# Reading the interface of a minibinder against acyl-CoA thioester hydrolase

The target is an acyl-CoA thioester hydrolase from Gammaproteobacteria.

Target sequence: MSTLPPTRGPASLDALQALYPMIVARKVQWGDMDALSHVNNVTYFRYLEDVRLGVMEQLGIFPRLFHEGTGLVIADASCRYKAPVVYPDTLHIGVRVTLLGEDKIVFHYALFSEHMQRVAAEAETTQVCVSPQTGRKVAMPAWFREALAALT

Starting binder sequence: MSLIDQSLQEALRRLEEAGISSIAFGNISVSAWREDGEIVIEVRFFAFDGRLLYRSVLRFPDR

Here is the predicted structure of the unmutated complex.
């Protein structure tokens, strides 16, 4: 038997929902396309930011985290592109979280294309809790860690 | 616009100036750290086979 093609991940929205505790839908806009007629690779990072901020708001973390004096900075971000996304489409973005040590949160994203019925991209961003005044790492407040537990 | 987004946009501009306009498939990695009063942001573009295609480093004042 020949080798099988690499796994493409979830083949349906239901399969994505089984793997990710939260899914956020985002409509692809015409302006997201580049000269090559598909979503610009950099634009995916904007999708990640929008989803991350929305999740933080939905979980009641923002603006409380800021009011209590804990900042977040991104230390790392990566996006792996598996298939080009073309307008019109809707991306269903699965989100899960890994908590590392006392000060780091890794968001894991799977960007499922409704049009293609496959994962088009996978991504990770690492956020670090910091003092906004000094820029030094600080521990996650306990309530922040607890709020994120639903996504672990 | 975050510094990450600014750095990605600049890296894309530099790629276009070099005639490399079709990094549609592969991996983009971004790392950020503080060094000597600056925020340093490194953007790396990888081919599907993992080969590094392009690396861009930008430095921003840390206020």
């Amino acid at each position: 038997m020949s080798t099988l093609p690499p796994t493409r991940g979830p083949a349906s929205l239901d399969a994505l929902q089984a793997l990710y505790p939260m899914i956020v839908a985002r409509k692809v806009q015409w302006g997201d396309m580049d000269a090559l007629s598909h979503v610009n690779n950099v634009t995916y990072f904007r999708y990640l930011e929008d989803v991350r901020l929305g999740v933080m708001e939905q979980l009641g973390i923002f603006p409380r985290l800021f009011h209590e004096g804990t900042g977040l900075v991104i230390a790392d971000a990566s996006c792996r592109y598996k298939a080009p996304v073309v307008y019109p489409d809707t991306l269903h973005i699965g989100v899960r979280v890994t908590l590392l040590g006392e000060d780091k949160i890794v968001f894991h994203y799977a960007l499922f294309s409704e049009h293609m019925q496959r994962v088009a991209a996978e991504a990770e961003t690492t956020q670090v809790c910091v003092s906004p005044q000094t820029g030094r790492k600080v521990a996650m407040p306990a309530w922040f860690r607890e709020a994120l537990a639903a996504l672990t | 616009m975050s510094l990450i987004d600014q750095s990605l946009q600049e890296a894309l501009r530099r790629l276009e100036e070099a005639g490399i306009s079709s990094i549609a498939f592969g991996n983009i990695s971004v790392s950020a750290w503080r060094e000597d009063g600056e925020i340093v942001i490194e953007v790396r573009f990888f081919a599907f086979d993992g080969r590094l295609l392009y690396r861009s480093v930008l430095r921003f004042p840390d206020r």

All structures and binding effects here are computed rather than measured, so they may be mistaken.

## The binder's first strand, first helix and loops

Problem: Do asparagine in place of binder Asp5 and alanine in place of Ile28 make the starting design less effective at binding?

Solution: Yes, it is predicted to be far less effective. Ile28, on the binder's first strand, rests against target Asn41, Phe45 and Tyr81, and its backbone pairs with target Cys79. Asp5, on the helix, has no steady partner. The variant has no reliable placement. Losing the isoleucine's bulk is the likelier cause, but the mutations are not separated.

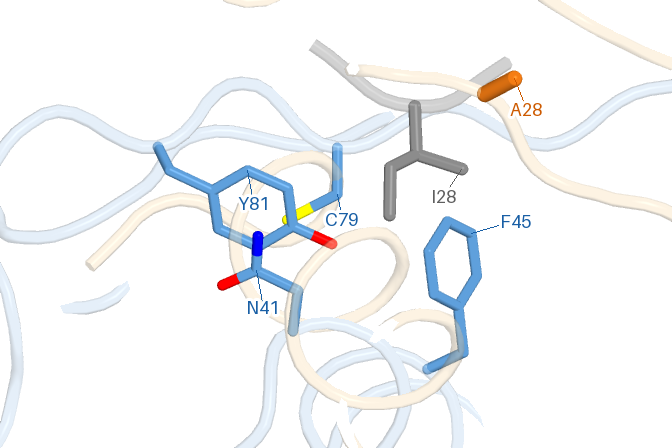
Alanine in place of Ile28, overlaid on the earlier pose, with the old side chain gray, the new one orange, and target Asn41, Phe45, Cys79 and Tyr81 blue. The close-ups each come from a single predicted structure, whose polar contacts are dashed; the text follows the consensus of the predictions, so the two can differ.

Problem: Do tryptophan in place of binder Leu8 and tyrosine in place of Phe25 make a better or a worse binder?

Solution: A worse binder, by prediction. Leu8 lies on the helix against target Val42 and Phe45, while Phe25, in a loop, grazes target Asn41 and Tyr81. How the variant docks is uncertain. Tryptophan may be too large for the leucine's site, though this pair cannot assign blame.

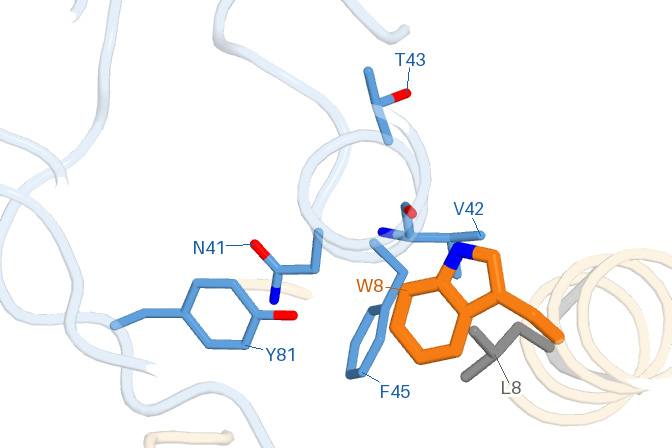
Tryptophan in place of Leu8, overlaid on the earlier pose near target Asn41, Val42, Phe45 and Tyr81.

Problem: With valine in place of binder Ala32, is this a worse binder than the best design so far?

Solution: Yes, it is predicted to bind far worse. Ala32 makes a backbone hydrogen bond with target Ala75, and with valine no dependable complex emerges. Valine usually suits a strand, and the contacts do not explain the loss in this sequence.

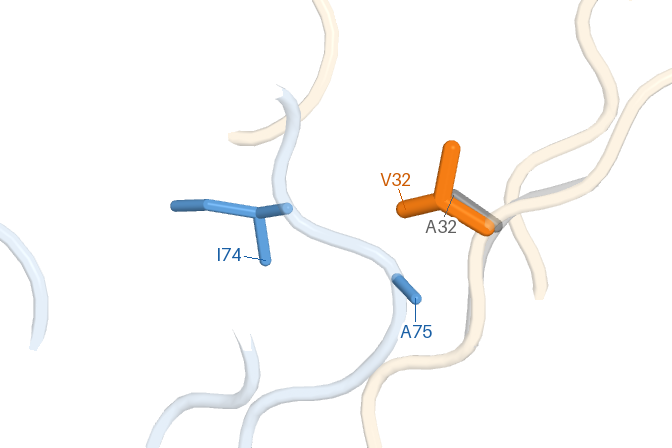
Valine in place of Ala32, overlaid on the earlier pose beside target Ile74 and Ala75.

Problem: Estimate whether methionine in place of both binder Phe25 and Arg34 improves, impairs or maintains binding.

Solution: It is expected to impair binding. Phe25 brushes target Asn41 and Tyr81, and Arg34, on the first strand, just reaches target Gly135. The variant's position is unresolved. An aromatic ring and a charge disappear together, and such light contacts do not reveal which matters.

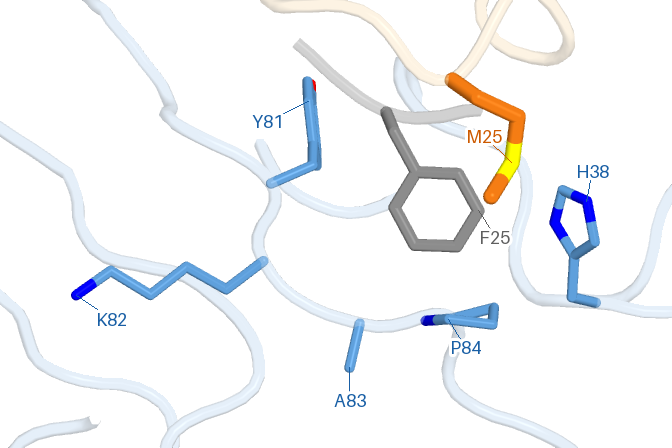
Methionine in place of Phe25, overlaid on the earlier pose near target His38, Tyr81, Lys82 and Pro84.

Problem: Suppose the binder has phenylalanine in place of Val30. Is that an upgrade for binding?

Solution: No, a large predicted downgrade. Val30 pairs its backbone with target Ala77 and sets its compact side chain against target Phe45. The variant finds no convincing fit, perhaps because a ring needs more room than the paired strands allow.

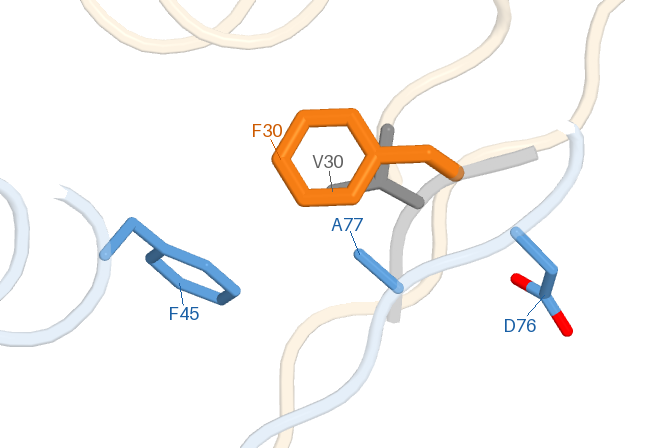
Phenylalanine in place of Val30, with target Phe45, Asp76 and Ala77.

Problem: How does binding shift, if at all, with valine in place of binder Ile28?

Solution: Predicted binding shifts sharply downward. Valine keeps the branched, nonpolar character and is only one carbon smaller, yet the binder can no longer be placed with confidence. This suggests that isoleucine's full reach is needed to fill the space among target Asn41, Phe45 and Tyr81.

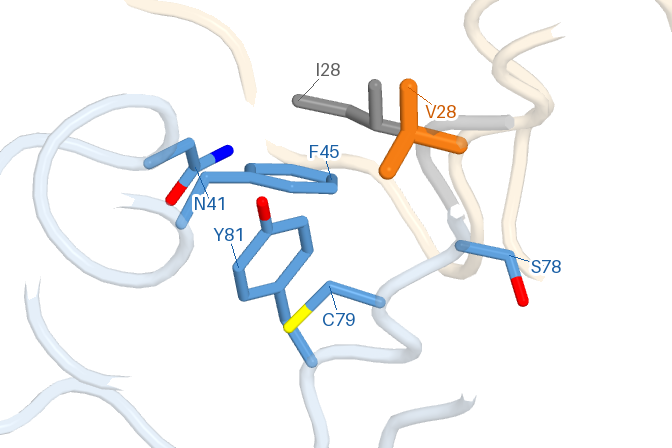
Valine in place of Ile28, overlaid on the earlier pose among target Asn41, Phe45, Cys79 and Tyr81.

Problem: Does asparagine in place of Val30 render the binder less effective?

Solution: Yes, far less effective in the prediction. Valine offers target Phe45 a nonpolar surface, whereas asparagine brings an amide that is costly to bury, and no clear binding mode remains. Taken with the phenylalanine result, this position appears to need both modest size and hydrophobic character.

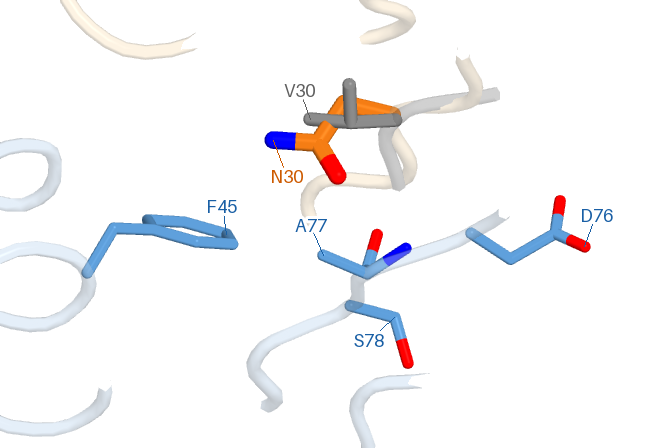
Asparagine in place of Val30, overlaid on the earlier pose near target Phe45, Asp76, Ala77 and Ser78.

Problem: Does tryptophan in place of binder Ser21 give a better or a worse binder?

Solution: A much worse binder, as computed. Ser21 sits in a loop and only skims target Leu36, and the variant has no trustworthy pose. The large ring might disturb the loop, but so faint a contact does not account for the drop.

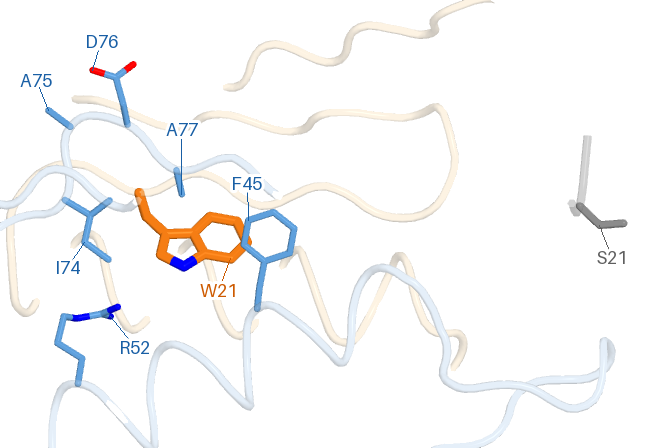
Tryptophan in place of Ser21, overlaid on the earlier pose, with target Phe45, Arg52, Ile74 and Asp76.

## Around the target's charged side chains

Problem: With arginine in place of binder Asn27, is this a worse binder than the best design so far?

Solution: No, it is predicted to bind far better. At this strand position, both asparagine and arginine lie against target Arg80. Two arginines can stack their flat ends despite their like charges, which may help here, although the unchanged partner leaves the gain largely unexplained. Arg27 is carried forward in the best design so far.

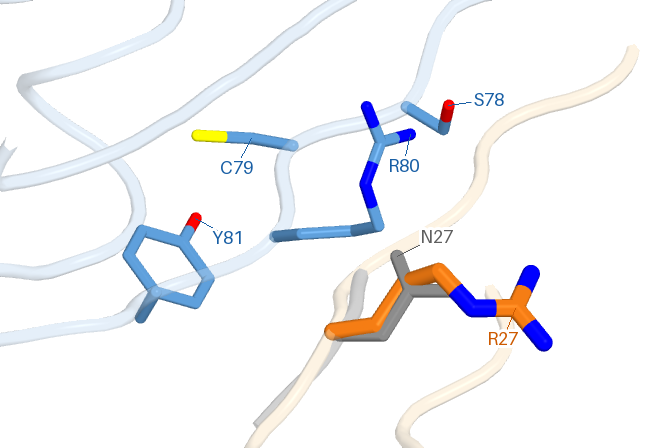
Arginine in place of Asn27, with target Ser78, Cys79, Arg80 and Tyr81.

Problem: Estimate whether glutamate in place of binder Met1 improves, impairs or maintains binding.

Solution: It impairs modelled binding. Met1, at the chain's tip, lightly meets target Arg46. Glutamate forms a salt bridge with target Arg52 and lies against Ile74 and Glu49. Repulsion from that target glutamate may outweigh the new bridge.

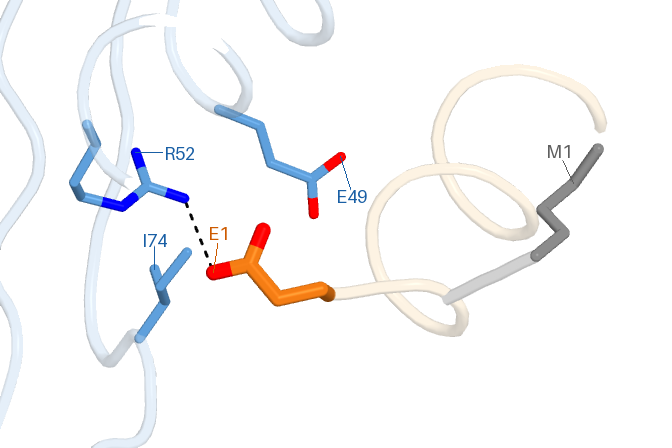
Glutamate in place of Met1, with the old binder overlaid on the new pose near target Glu49, Arg52 and Ile74.

Problem: Suppose the binder has arginine in place of both Met1 and Leu8. Is that an upgrade?

Solution: No, a steep downgrade is predicted. Met1 has only a glancing contact with target Arg46, but Leu8 covers target Val42 and Phe45. The variant cannot be reliably docked. A charge on that nonpolar patch is a plausible cause, though neither mutation is tested alone.

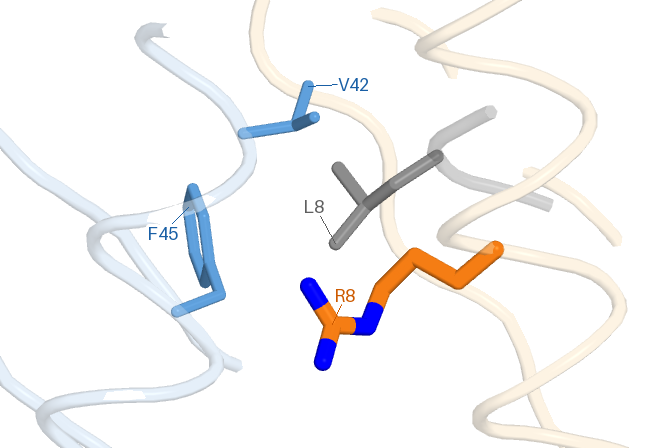
Arginine in place of Leu8, overlaid on the earlier pose beside target Val42 and Phe45.

Problem: How does binding shift, if at all, with phenylalanine in place of binder Ser31?

Solution: Predicted binding hardly shifts. The strand serine's hydrogen bond to target Asp76 gives way to ring packing on the same residue. Binder Ser29 and the Ile28 backbone gain hydrogen bonds to target Ser78, while binder Ile4 leaves target Ile74. These changes seem to cancel, and Ser31 stays.

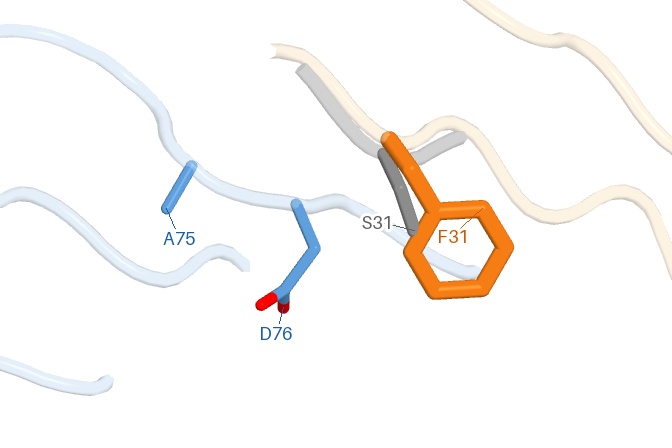
Phenylalanine in place of Ser31, with target Ala75 and Asp76.

## Around target Asn41, Phe45 and Tyr81

Problem: Does tyrosine in place of Phe25, without a second mutation, render the binder less effective?

Solution: No, it is predicted to be more effective. Phenylalanine only grazes target Asn41 and Tyr81, whereas tyrosine presses against Asn41 and hydrogen-bonds to it. Binder Ser29 also gains a hydrogen bond to target Ser78. The added hydroxyl probably anchors the loop, which points to Trp8 as the trouble in the earlier pairing. Tyr25 is carried forward with Arg27.

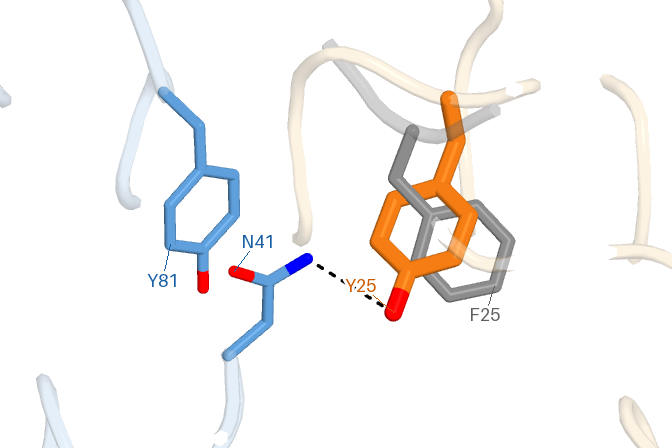
Tyrosine in place of Phe25, with target Asn41 and Tyr81.

Problem: Do serine in place of binder Asp5 and phenylalanine in place of Ile28 make a better or a worse binder?

Solution: A far worse binder is predicted. In the best design so far, Asp5 forms a salt bridge with target Arg46, though it also lies near the like-charged Glu49. Ile28 nestles among target Asn41, Phe45 and Tyr81. The variant has no well-defined placement, and the missing charge, crowding by the ring, or both could be responsible.

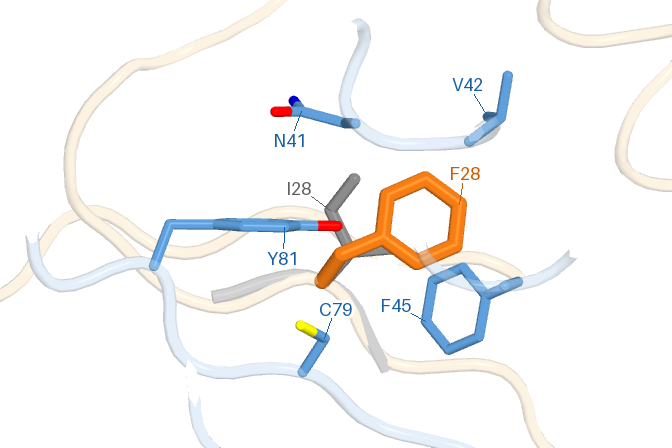
Phenylalanine in place of Ile28, with target Asn41, Val42, Phe45, Cys79 and Tyr81.

Problem: With leucine in place of binder Arg27 and tyrosine in place of Phe48, is this a worse binder than the best design so far?

Solution: Yes, its computed binding is worse. Leu27 still meets target Arg80, and loop position 48 still just brushes target Tyr81. Elsewhere, binder Tyr25 and Ser29 lose their hydrogen bonds to target Asn41 and Ser78, and binder Val30 loses contact with target Phe45. Either mutation may be loosening the fit.

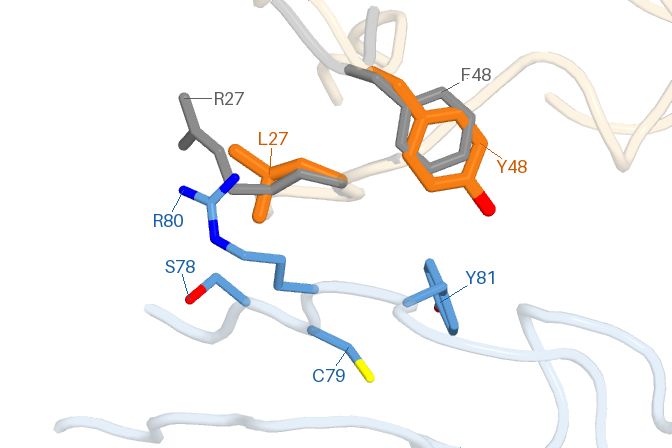
Leucine in place of Arg27 and tyrosine in place of Phe48, with target Ser78, Cys79, Arg80 and Tyr81.

## The paired strands and the helix beside them

Problem: Estimate whether serine in place of binder Ala32 improves, impairs or maintains binding.

Solution: It is expected to maintain binding. Both residues make the same backbone hydrogen bond with target Ala75, and the hydroxyl picks up no partner on the target. Ala32 remains in the best design so far.

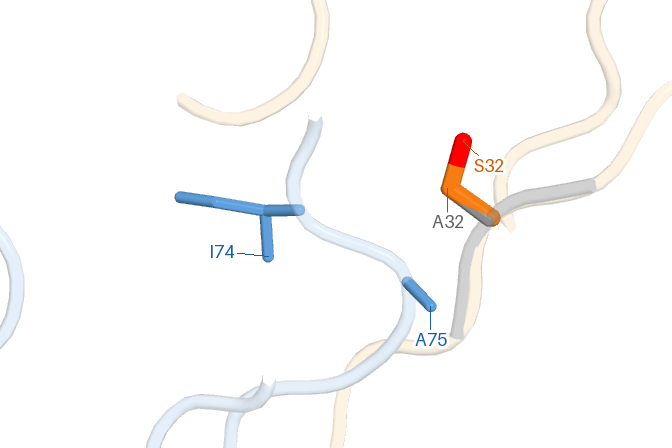
Serine in place of Ala32, with target Ile74 and Ala75.

Problem: Suppose the binder has phenylalanine in place of Leu8. Is that an upgrade?

Solution: No, a large downgrade in modelled binding. The pose shifts, and the ring lands on target Ile74 and Ala77 instead of Val42 and Phe45. Binder Tyr25 and Ser29 lose their hydrogen bonds, and binder Val30 parts from target Phe45. Being hydrophobic is apparently not enough here, since the shape must also fit.

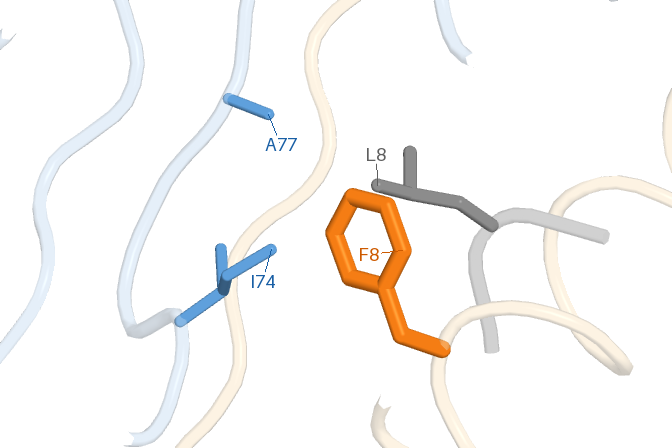
Phenylalanine in place of Leu8, with the old binder overlaid on the new pose near target Ile74 and Ala77.

Problem: How does binding shift, if at all, with tyrosine in place of binder Gly26?

Solution: It stays about level in the prediction. This strand position keeps its backbone hydrogen bond with target Tyr81, and the ring adds packing against target Arg80 and Tyr81. Binder Tyr25 also settles on Tyr81, but binder Ile28 loses touch with target Asn41 while gaining a backbone hydrogen bond to target Ser78. Extra contact brings no clear benefit, and Gly26 stays.

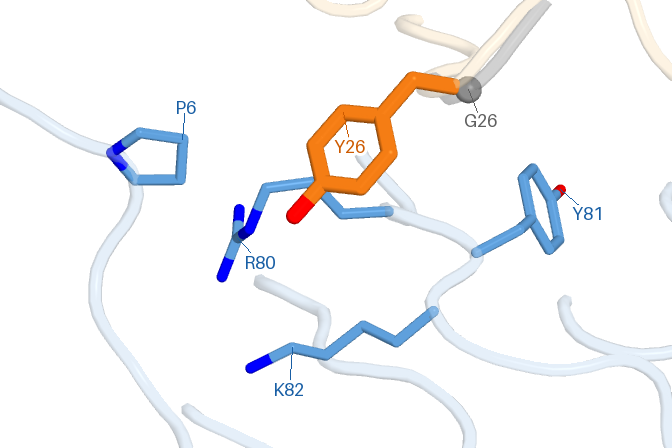
Tyrosine in place of Gly26, with target Pro6, Arg80, Tyr81 and Lys82.

Problem: Do glutamate in place of Ile23 and valine in place of Ala32 render the binder less effective?

Solution: No, it is predicted to be more effective. Loop position 23 has no steady target contact before or after. Val32 keeps the backbone hydrogen bond with target Ala75 and now also packs against it. Yet valine alone fares far worse in the starting design, so it cannot simply take the credit. Its effect may depend on binder Glu23, Tyr25 or Arg27. Both mutations are kept.

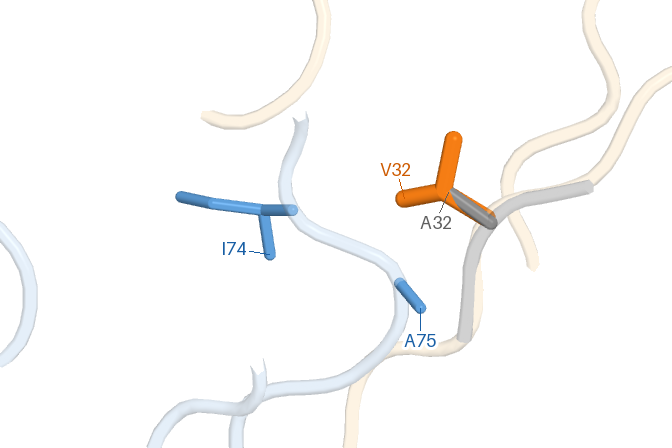
Valine in place of Ala32, with target Ile74 and Ala75.

## The whole interface

The best design overall carries Glu23, Tyr25, Arg27 and Val32. It is predicted to bind far better than the start, with a confidently modelled interface.

Final binder sequence: MSLIDQSLQEALRRLEEAGISSEAYGRISVSVWREDGEIVIEVRFFAFDGRLLYRSVLRFPDR

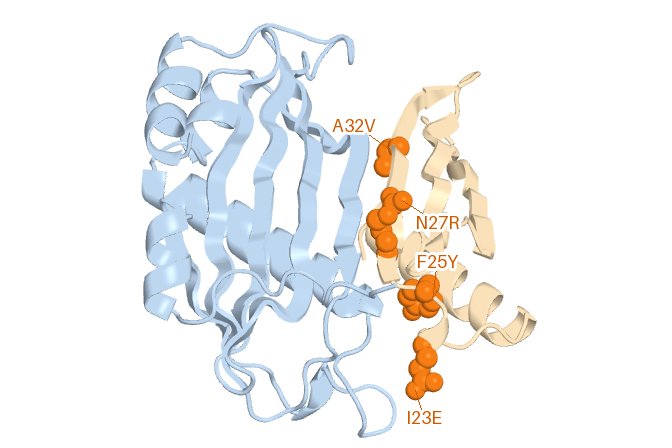
The whole final complex, with the target pale blue, the binder pale orange, and side chains that differ from the start as orange spheres.

The predictions favor a binder strand whose positions 26, 28, 30 and 32 pair through the backbone with target Tyr81, Cys79, Ala77 and Ala75. Around target Val42 and Phase45, they favor closely fitted aliphatic side chains: binder Leu8, Ile28 and Val30, supported by Leu12, with Ile4 on target Ile74.

Around that core, they favor binder Tyr25 for its hydrogen bond to target Asn41 and binder Arg27 against target Arg80. Binder Asp5, Ser29 and Ser31 supply polar contacts to target Arg46, Ser78 and Asp76. Glu23 and Val32 are supported only as a pair, in a binder that already has Tyr25 and Arg27.

Binder positions 26 and 31 accept the aromatic rings tried without a predicted gain. The predictions argue against rings at 8 and 30, a shorter side chain at 28, a polar one at 30, tryptophan at 21, and a negative charge at position 1 beside target Glu49.